The target was the chi subunit of DNA polymerase III from Neisseriaceae, part of the bacterial DNA replication machinery.

Target sequence: MPKATFYTHVAQVPIFTCCLIARAIRDGGRILVWSDSFGQLQELDKMLWQYEAESFIPHEIWETEEAMPSEPSVLLACGGNLPRIPEGMTVLNLSDGFWNTAPVLPARVLEIVGNSLEDLADARERFTAYRRSGFAIEHHGMEGKA

Starting design, a helical minibinder of 74 residues: MSEAEVRRLLEEARREMRRAVRELESLDAIIDALRGILKKYRRKLGNEAEVTRRFFAVVPEARARMVRVMAARR

A model of the two together, with the target as the first chain:
């Protein structure tokens, strides 16, 4: 059963994204970070290079026209269509994409939502779609935390 | 690709990253250079999982050096 975890009212989405990536790979899993914007990926790439002074998070921008590499554990990508992913992969969704419609359902979707009313409304639509598609849902309001 | 060629490419990448950290003055310039070096050698080394893991293990050394150099320049 796929899982969807929503983090809402996140004060600093880019920093929180790095934190979740670091946590996800600590557990030994693979993570795809999916965005609507190549510019957002470039900024995240730079932030990951600087995240935590004593460690480096191995990561690469994946061009979805090419076969998905088996390493590193963190891939960053964007595109017009949701890509086919290996079974068991975690997706961190920074896009408007509905991951219940993906060619292969992720084992888990992490949804990071800031404070804008538009983003929160858009996230509610995905929340509803994921629930109707049988995802197990978790929700964490991040007011005053991240 | 032979083990000898892999070792050679990894050592070349290590040297280029060290040079970039030594010679470039700003954090942004260093990071851009390291990203370019990573892309260049990643392409040469291919997608074999064990080789890729060895390659990404080279990067922490360069990053730690970058942090030390930038701290010293303050």
């Amino acid at each position: 059963m796929p899982k969807a975890t929503f983090y809402t009212h996140v004060a600093q989405v880019p920093i929180f994204t790095c934190c979740l990536i670091a946590r996800a790979i600590r557990d030994g899993g693979r993570i795809l970070v999916w965005s609507d914007s190549f510019g957002q990926l470039q900024e995240l790439d730079k932030m990951l290079w600087q995240y935590e002074a004593e460690s480096f998070i191995p990561h690469e921008i994946w061009e979805t026209e090419e076969a998905m590499p088996s390493e590193p554990s963190v891939l960053l990508a964007c595109g017009g269509n949701l890509p086919r992913i290996p079974e068991g992969m975690t997706v961190l969704n920074l896009s408007d994409g509905f991951w219940n419609t993906a060619p292969v359902l992720p084992a888990r979707v992490l949804e990071i939502v800031g404070n804008s009313l538009e983003d929160l409304a858009d996230a509610r639509e995905r929340f509803t779609a994921y629930r109707r598609s049988g995802f197990a849902i978790e929700h964490h309001g991040m007011e005053g935390k991240a | 690709m032979s083990e000898a060629e892999v070792r050679r490419l990894l050592e070349e990448a290590r040297r280029e990253m060290r040079r970039a950290v030594r010679e470039l003055e700003s954090l942004d310039a260093i990071i851009d250079a390291l990203r370019g070096i990573l892309k260049k050698y990643r392409r040469k080394l291919g997608n074999e999982a064990e080789v890729t893991r060895r390659f990404f293990a080279v990067v922490p050394e360069a990053r730690a050096r970058m942090v030390r150099v930038m701290a010293a320049r303050r």

The site combined the target's aromatic Trp49 and Phe56 with acidic residues, including Asp45, Glu60 and Glu71. The binder's second helix laid Ile31, Leu34, Arg35 and Leu38 against target Trp49, while its third helix reached target Phe56 and the loop bearing Glu71. All structures and effects on binding described here were computed, not measured in a laboratory.

## Candidate 1

Thr52→Trp + Val59→Tyr was predicted to make the binder hold the target far less strongly. On helix 3, Thr52 had rested against target Glu71, and Val59 against target Trp49 and Phe56. The variant had no reliable pose, perhaps because one or both bulky rings lacked room.

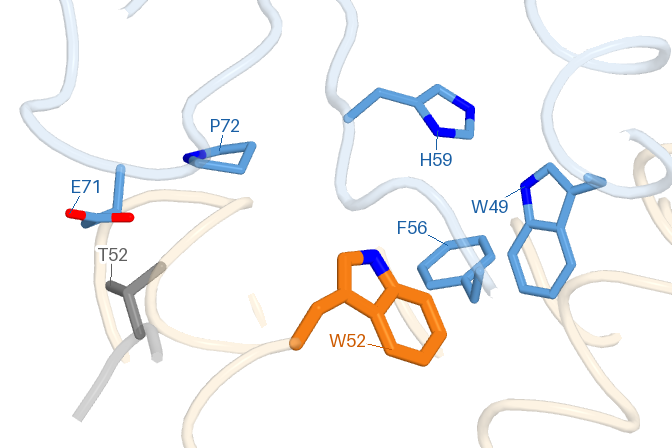
Thr52→Trp overlaid on the earlier pose, with the old side chain gray, the new one orange, and target residues including Glu71 and Pro72 blue. Dashes in these pictures mark polar contacts in a single prediction; only those that persist from model to model count as bonds in the text.

## Candidate 2

Versus the working design, still the starting sequence, Leu34→Phe + Arg63→Tyr was the weaker binder in prediction. Leu34 had touched target Trp49, and Arg63 had hydrogen-bonded to the target backbone from Trp49 through Ala53 and at Ser55. Tyrosine could hardly reproduce that network, although no dependable pose emerged to show the cause.

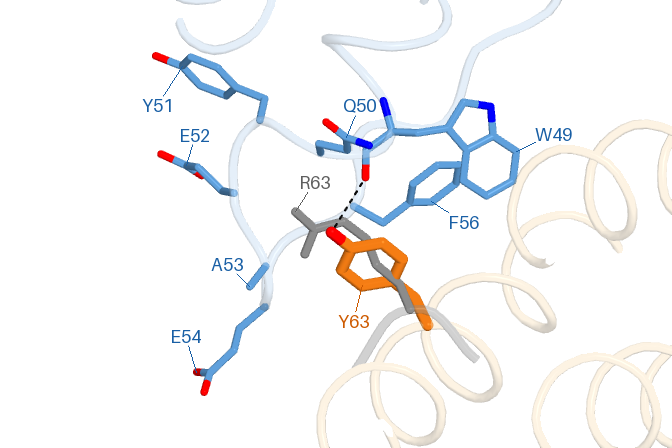
Arg63→Tyr beside target Trp49, Ala53 and Phe56.

## Candidate 3

The Ile31→Met + Arg35→Gln variant was expected to associate less readily than the working design. Both original helix 2 residues had lain against target Trp49, and Arg35 had formed a salt bridge with target Asp45. Neutral glutamine could not keep that charge pairing, but the complex was too uncertain to assign blame.

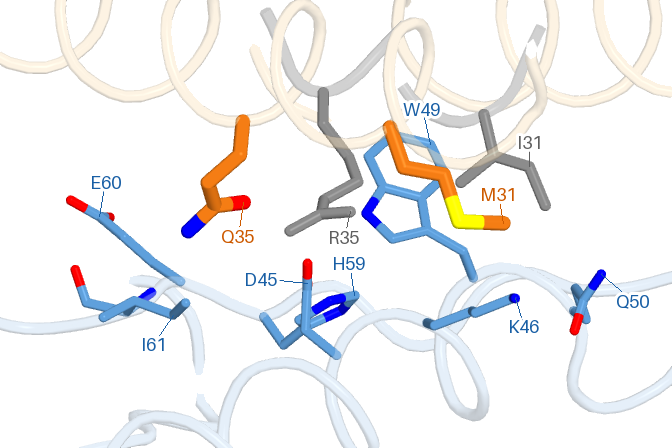
Ile31→Met + Arg35→Gln near target Asp45, Lys46, Trp49 and Gln50.

## Candidate 4

With Thr52→Ser + Arg63→His, the binder was predicted to bind more strongly, and this became the working design. Ser52 still touched target Glu71. His63 kept the hydrogen bond to the backbone of target Trp49 and packed against target Trp49 and Phe56, giving up arginine's other backbone bonds. Binder Lys39 and Arg43 gained salt bridges to target Glu63, while Arg53 lost its bridge to target Glu71. A compact polar ring may have suited the aromatic patch, though neither mutation was tested alone.

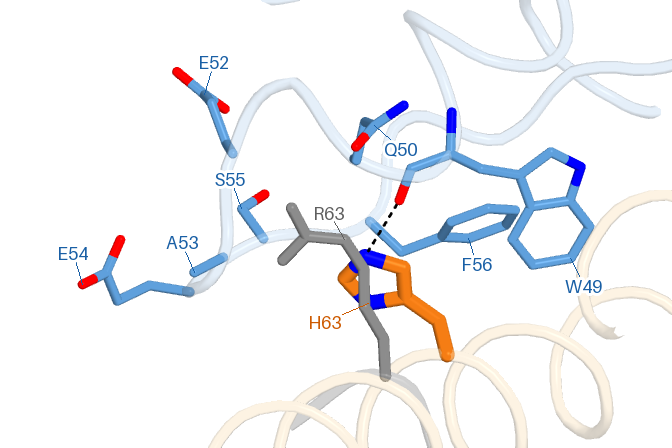
Arg63→His beside target Trp49, Ser55 and Phe56.

## Candidate 5

Against the working design, Leu27→Lys + Pro60→Ala was computed to be much the stronger binder, and both mutations were carried forward. The contacts did not explain this: binder position 27 still only grazed target Gln50, position 60 still met target Phe56, and Val67 lost contact with target Ala53. Proline lacks the backbone NH used in helical hydrogen bonding, so alanine may have steadied helix 3.

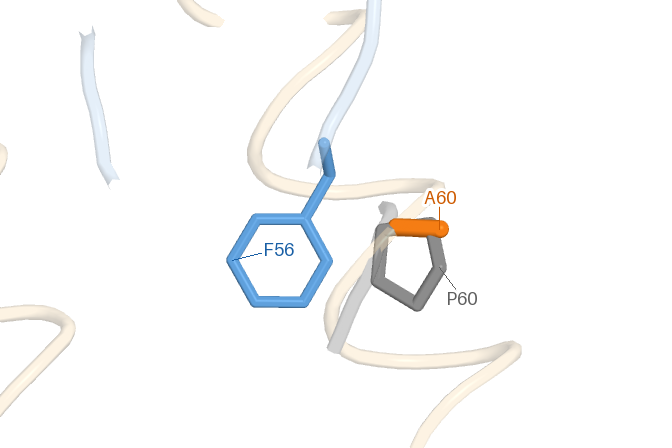
Pro60→Ala next to target Phe56.

## Candidate 6

The Ser52→Thr + His63→Leu variant was predicted to associate far less readily. Thr52 kept the contact with target Glu71. Leu63 still lay against target Trp49 and Phe56 but could not hydrogen-bond to the backbone, suggesting that packing alone was insufficient there. The binder's own Phe56 also parted from target Glu60.

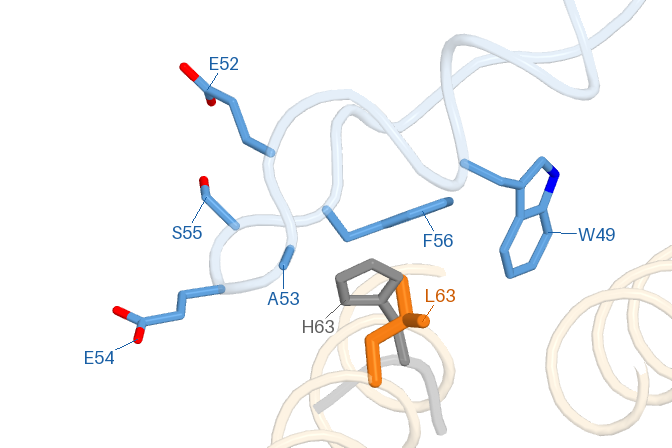
His63→Leu beside target Trp49 and Phe56.

## Candidate 7

Introducing Ala49→Met + His63→Ile weakened modelled binding greatly. Binder Met49, like the alanine before it, merely brushed target Ser70 and Glu71. Ile63 preserved the aromatic contacts but lost the bond to the backbone of target Trp49, again pointing to the value of a polar group.

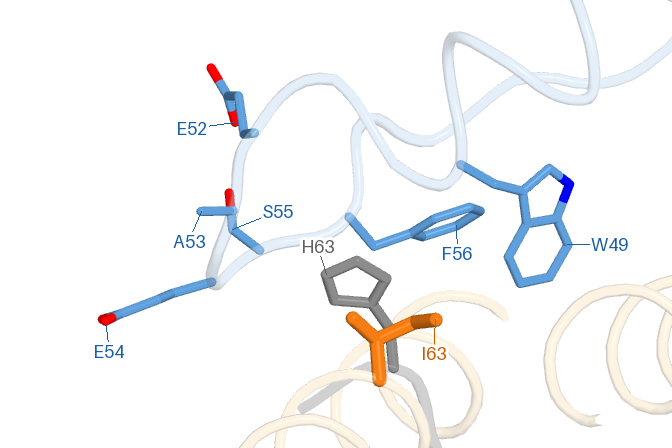
His63→Ile beside target Trp49, Ser55 and Phe56.

## Candidate 8

Relative to the working design, Asp32→Leu + Leu34→Ile was expected to be a far weaker binder. Leu32 forfeited a salt bridge with target Lys46, while Ile34 stayed against target Trp49 and binder Asp28 gained a hydrogen bond to target Gln50. The lost charge pair may have mattered, or β-branched isoleucine may have fitted helix 2 poorly.

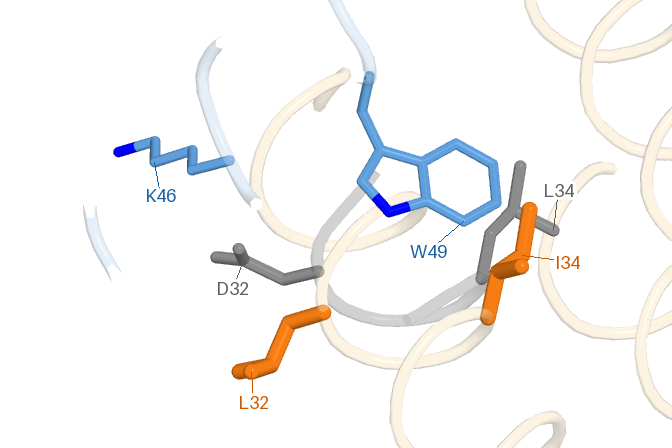
Asp32→Leu + Leu34→Ile near target Lys46 and Trp49.

## Candidate 9

The Met17→Phe + Arg35→Ser variant was computed to associate more readily and became the working design. Position 17, on helix 1, made no steady target contact either way. Ser35 replaced arginine's salt bridge and packing with hydrogen bonds to target Asp45 and Trp49, a plausible but unisolated source of the gain. Binder Asn47 also bonded to the backbone of target Ala67, and Val67 regained target Ala53.

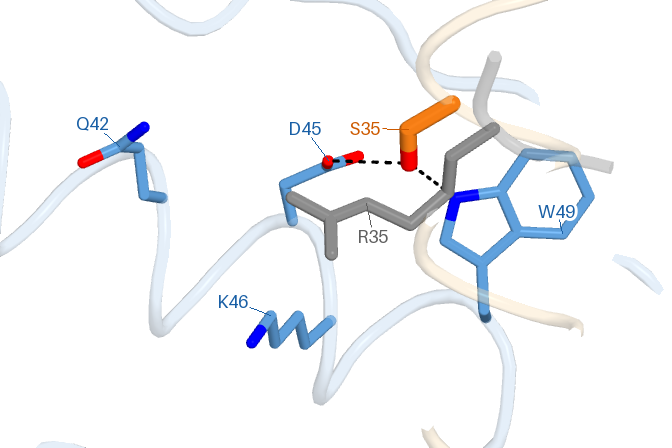
Arg35→Ser among target Asp45, Lys46 and Trp49.

## Candidate 10

Once given Glu48→Pro + His63→Leu, the binder was predicted to bind far less strongly. Its loop residue Glu48 had made no steady target contact, whereas His63 had bonded to target Trp49. No trustworthy pose resulted. Loss of that bond was a likely contributor, though proline might also have distorted the loop.

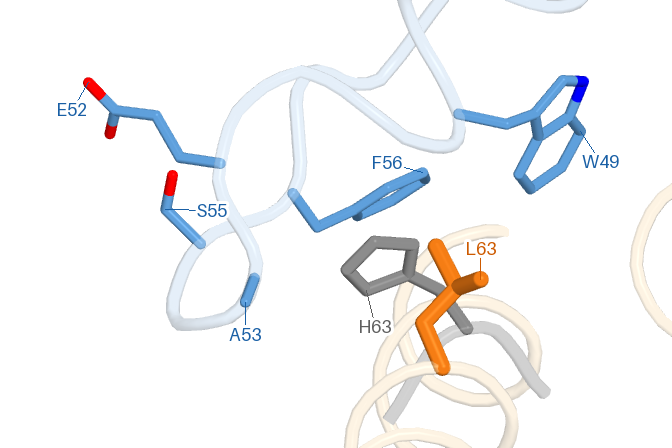
His63→Leu near target Trp49, Ala53 and Phe56.

## Candidate 11

Compared with the working design, Ala60→Met + His63→Leu was much the weaker binder in prediction. Both original residues had touched target Phe56, and the variant could not be placed with confidence. Methionine may have crowded that ring while leucine removed the neighbouring hydrogen bond.

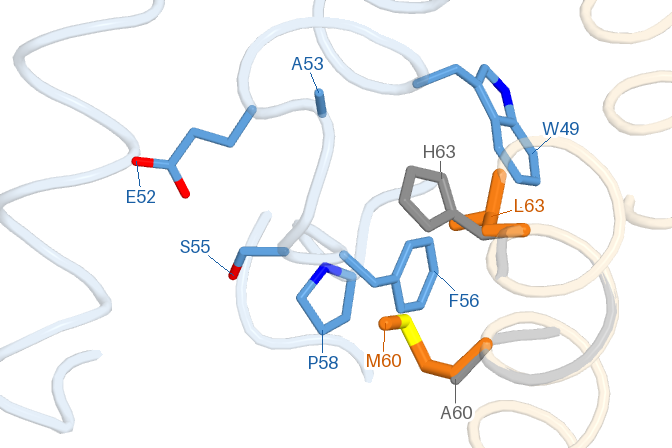
Ala60→Met + His63→Leu overlaid on the earlier pose, with target Trp49, Phe56 and Pro58.

## Candidate 12

The Asn47→Tyr + Ser52→Tyr variant was expected to associate far less readily. In the binder's loop, Tyr47 kept contact with target Pro69 but lost the backbone bond to target Ala67, while Tyr52 spread across target Glu71 and Pro72. Hydrogen bonds from Ser35 to target Trp49 and from Arg42 to target Glu71 also vanished. The added packing apparently could not compensate.

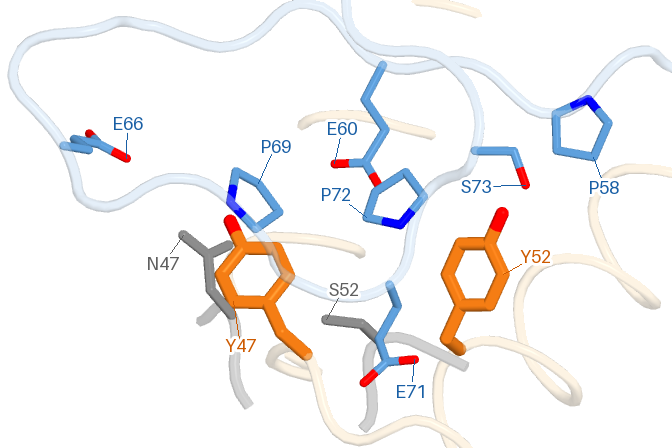
Asn47→Tyr + Ser52→Tyr along target Pro69, Glu71 and Pro72.

## Candidate 13

With Lys39→Gly + Val59→Ile, predicted binding was about as strong as before, and the working design stood. Gly39 gave up the salt bridge to target Glu63, while Ile59 retained valine's contacts with target Trp49 and Phe56. Either the bridge contributed little or new packing, such as binder Leu38 against target Glu60, offset its loss.

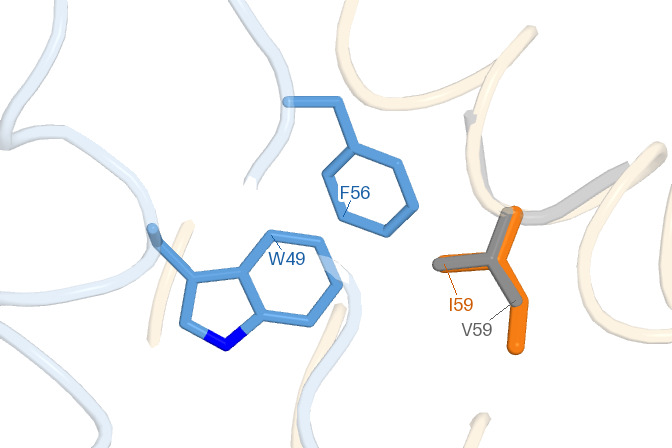
Val59→Ile beside target Trp49 and Phe56.

## Candidate 14

Versus the working design, Asp32→Gln + Arg43→Asn was modelled as a roughly equal binder and was not adopted. Gln32 lost the salt bridge to target Lys46, and binder position 43 had no steady contact before or after. The bridge thus seemed dispensable, suggesting that candidate 8 had suffered from Ile34 or from a hydrophobic residue at position 32.

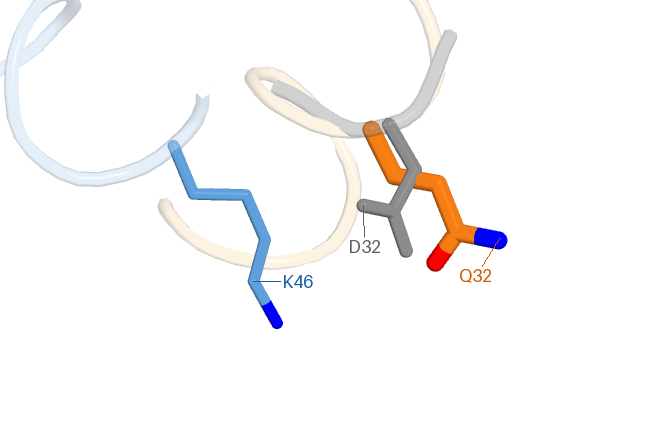
Asp32→Gln near target Lys46.

## Candidate 15

The Asn47→Ile + His63→Ile variant was predicted to associate less readily. Ile47 packed against target Ala67 and Pro69, and Ile63 against target Trp49, Ser55 and Phe56, but each lost its predecessor's bond to the target backbone. Binder Ser35 lost its hydrogen bonds too. Nonpolar contact again seemed a poor substitute.

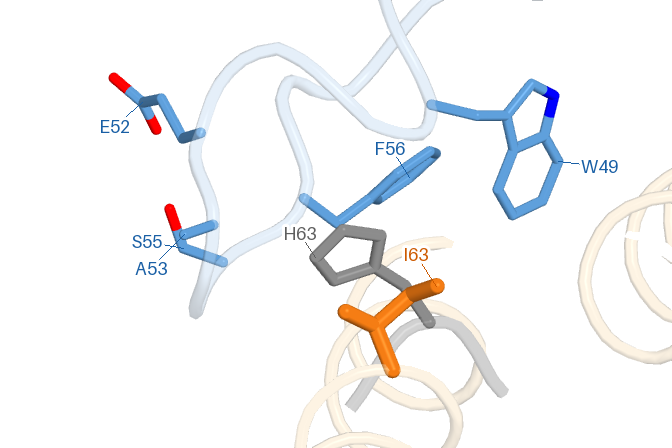
His63→Ile near target Trp49, Ser55 and Phe56.

## Candidate 16

The mutations Ser35→Ile + Phe56→Ala were computed to weaken binding greatly. Binder Phe56 had covered target Glu60, Glu71 and Pro72, a surface alanine was probably too small to span, and isoleucine lacked the hydroxyl of Ser35. No reliable pose remained, and either loss could have been responsible.

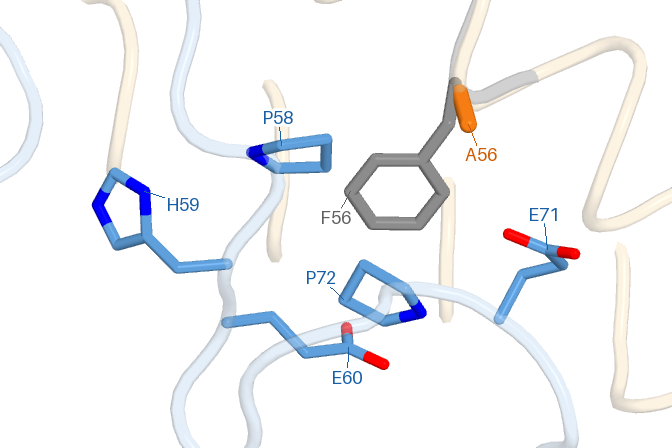
Binder Phe56→Ala overlaid on the earlier pose, with target Glu60, Glu71 and Pro72.

## Candidate 17

Beside the working design, Lys27→Asn + Ser35→Ala was expected to be the weaker binder. Lys27 had by now settled against target Gln50, a contact Asn27 did not hold. Ala35 only grazed target Asp45 and Trp49, consistent with a useful role for serine's hydroxyl, although the two effects were not separated.

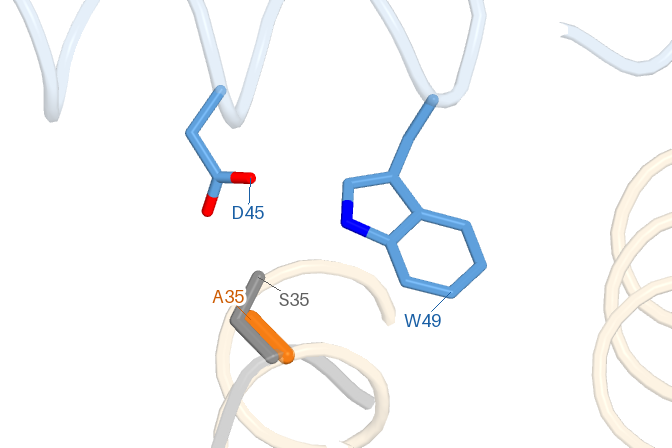
Ser35→Ala beside target Asp45 and Trp49.

## Candidate 18

The Lys27→Arg + Leu34→Lys variant was predicted to associate far less readily. Arg27 still met target Gln50 and Lys34 still met target Trp49, but binder Phe56 shifted from target Glu60 and Glu71 to Pro58. Since the first mutation conserved charge, the likelier cost was partly burying a lysine where leucine had been.

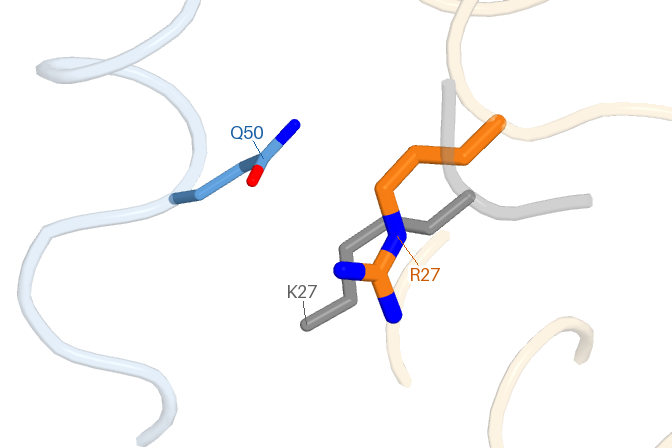
Lys27→Arg next to target Gln50.

## Candidate 19

Carrying Ser35→Thr + Phe56→Gln, the binder was expected to bind far less strongly. It had no dependable pose. Threonine retained a hydroxyl but added a methyl group near target Asp45 and Trp49, while glutamine removed the flat ring that had covered target Pro72. Crowding, lost packing or both may have been at work.

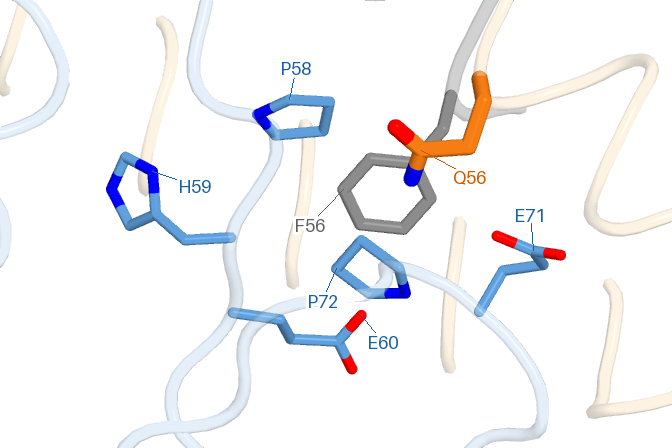
Binder Phe56→Gln near target Glu60, Glu71 and Pro72.

## The final design

Candidate 9 was the best overall, with predicted binding far better than at the start. It carried Met17→Phe + Leu27→Lys + Arg35→Ser + Thr52→Ser + Pro60→Ala + Arg63→His.

Final sequence: MSEAEVRRLLEEARREFRRAVRELESKDAIIDALSGILKKYRRKLGNEAEVSRRFFAVVAEAHARMVRVMAARR

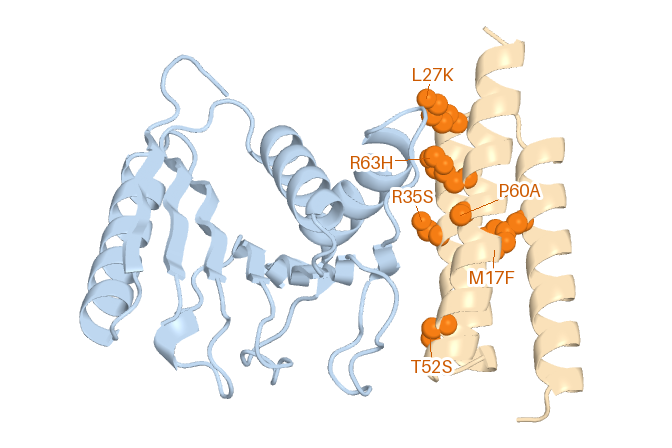
The final complex, with the target pale blue, the binder pale orange, and side chains that differ from the start as orange spheres.

## What the target wanted

The predictions favored surrounding target Trp49 and Phe56 with the binder's nonpolar Ile31, Leu34, Leu38 and Val59 (isoleucine was tolerated there), together with a small alanine at position 60. They also favored compact hydrogen-bonding residues: His63 for the backbone of target Trp49, Ser35 for target Asp45 and Trp49, and Asn47 for the backbone of target Ala67. Around target Glu60 and Glu71, the preferred binder offered aromatic Phe56, small Ser52 and cationic Arg42. Salt bridges from binder positions 32 and 39 appeared optional.

Because mutations came in pairs, each preference remained an inference. Within that limit, the predictions favored avoiding aliphatic residues at binder position 63, large rings at 52, replacements for Leu34, nonpolar residues at 35, and loss of the ring at 56.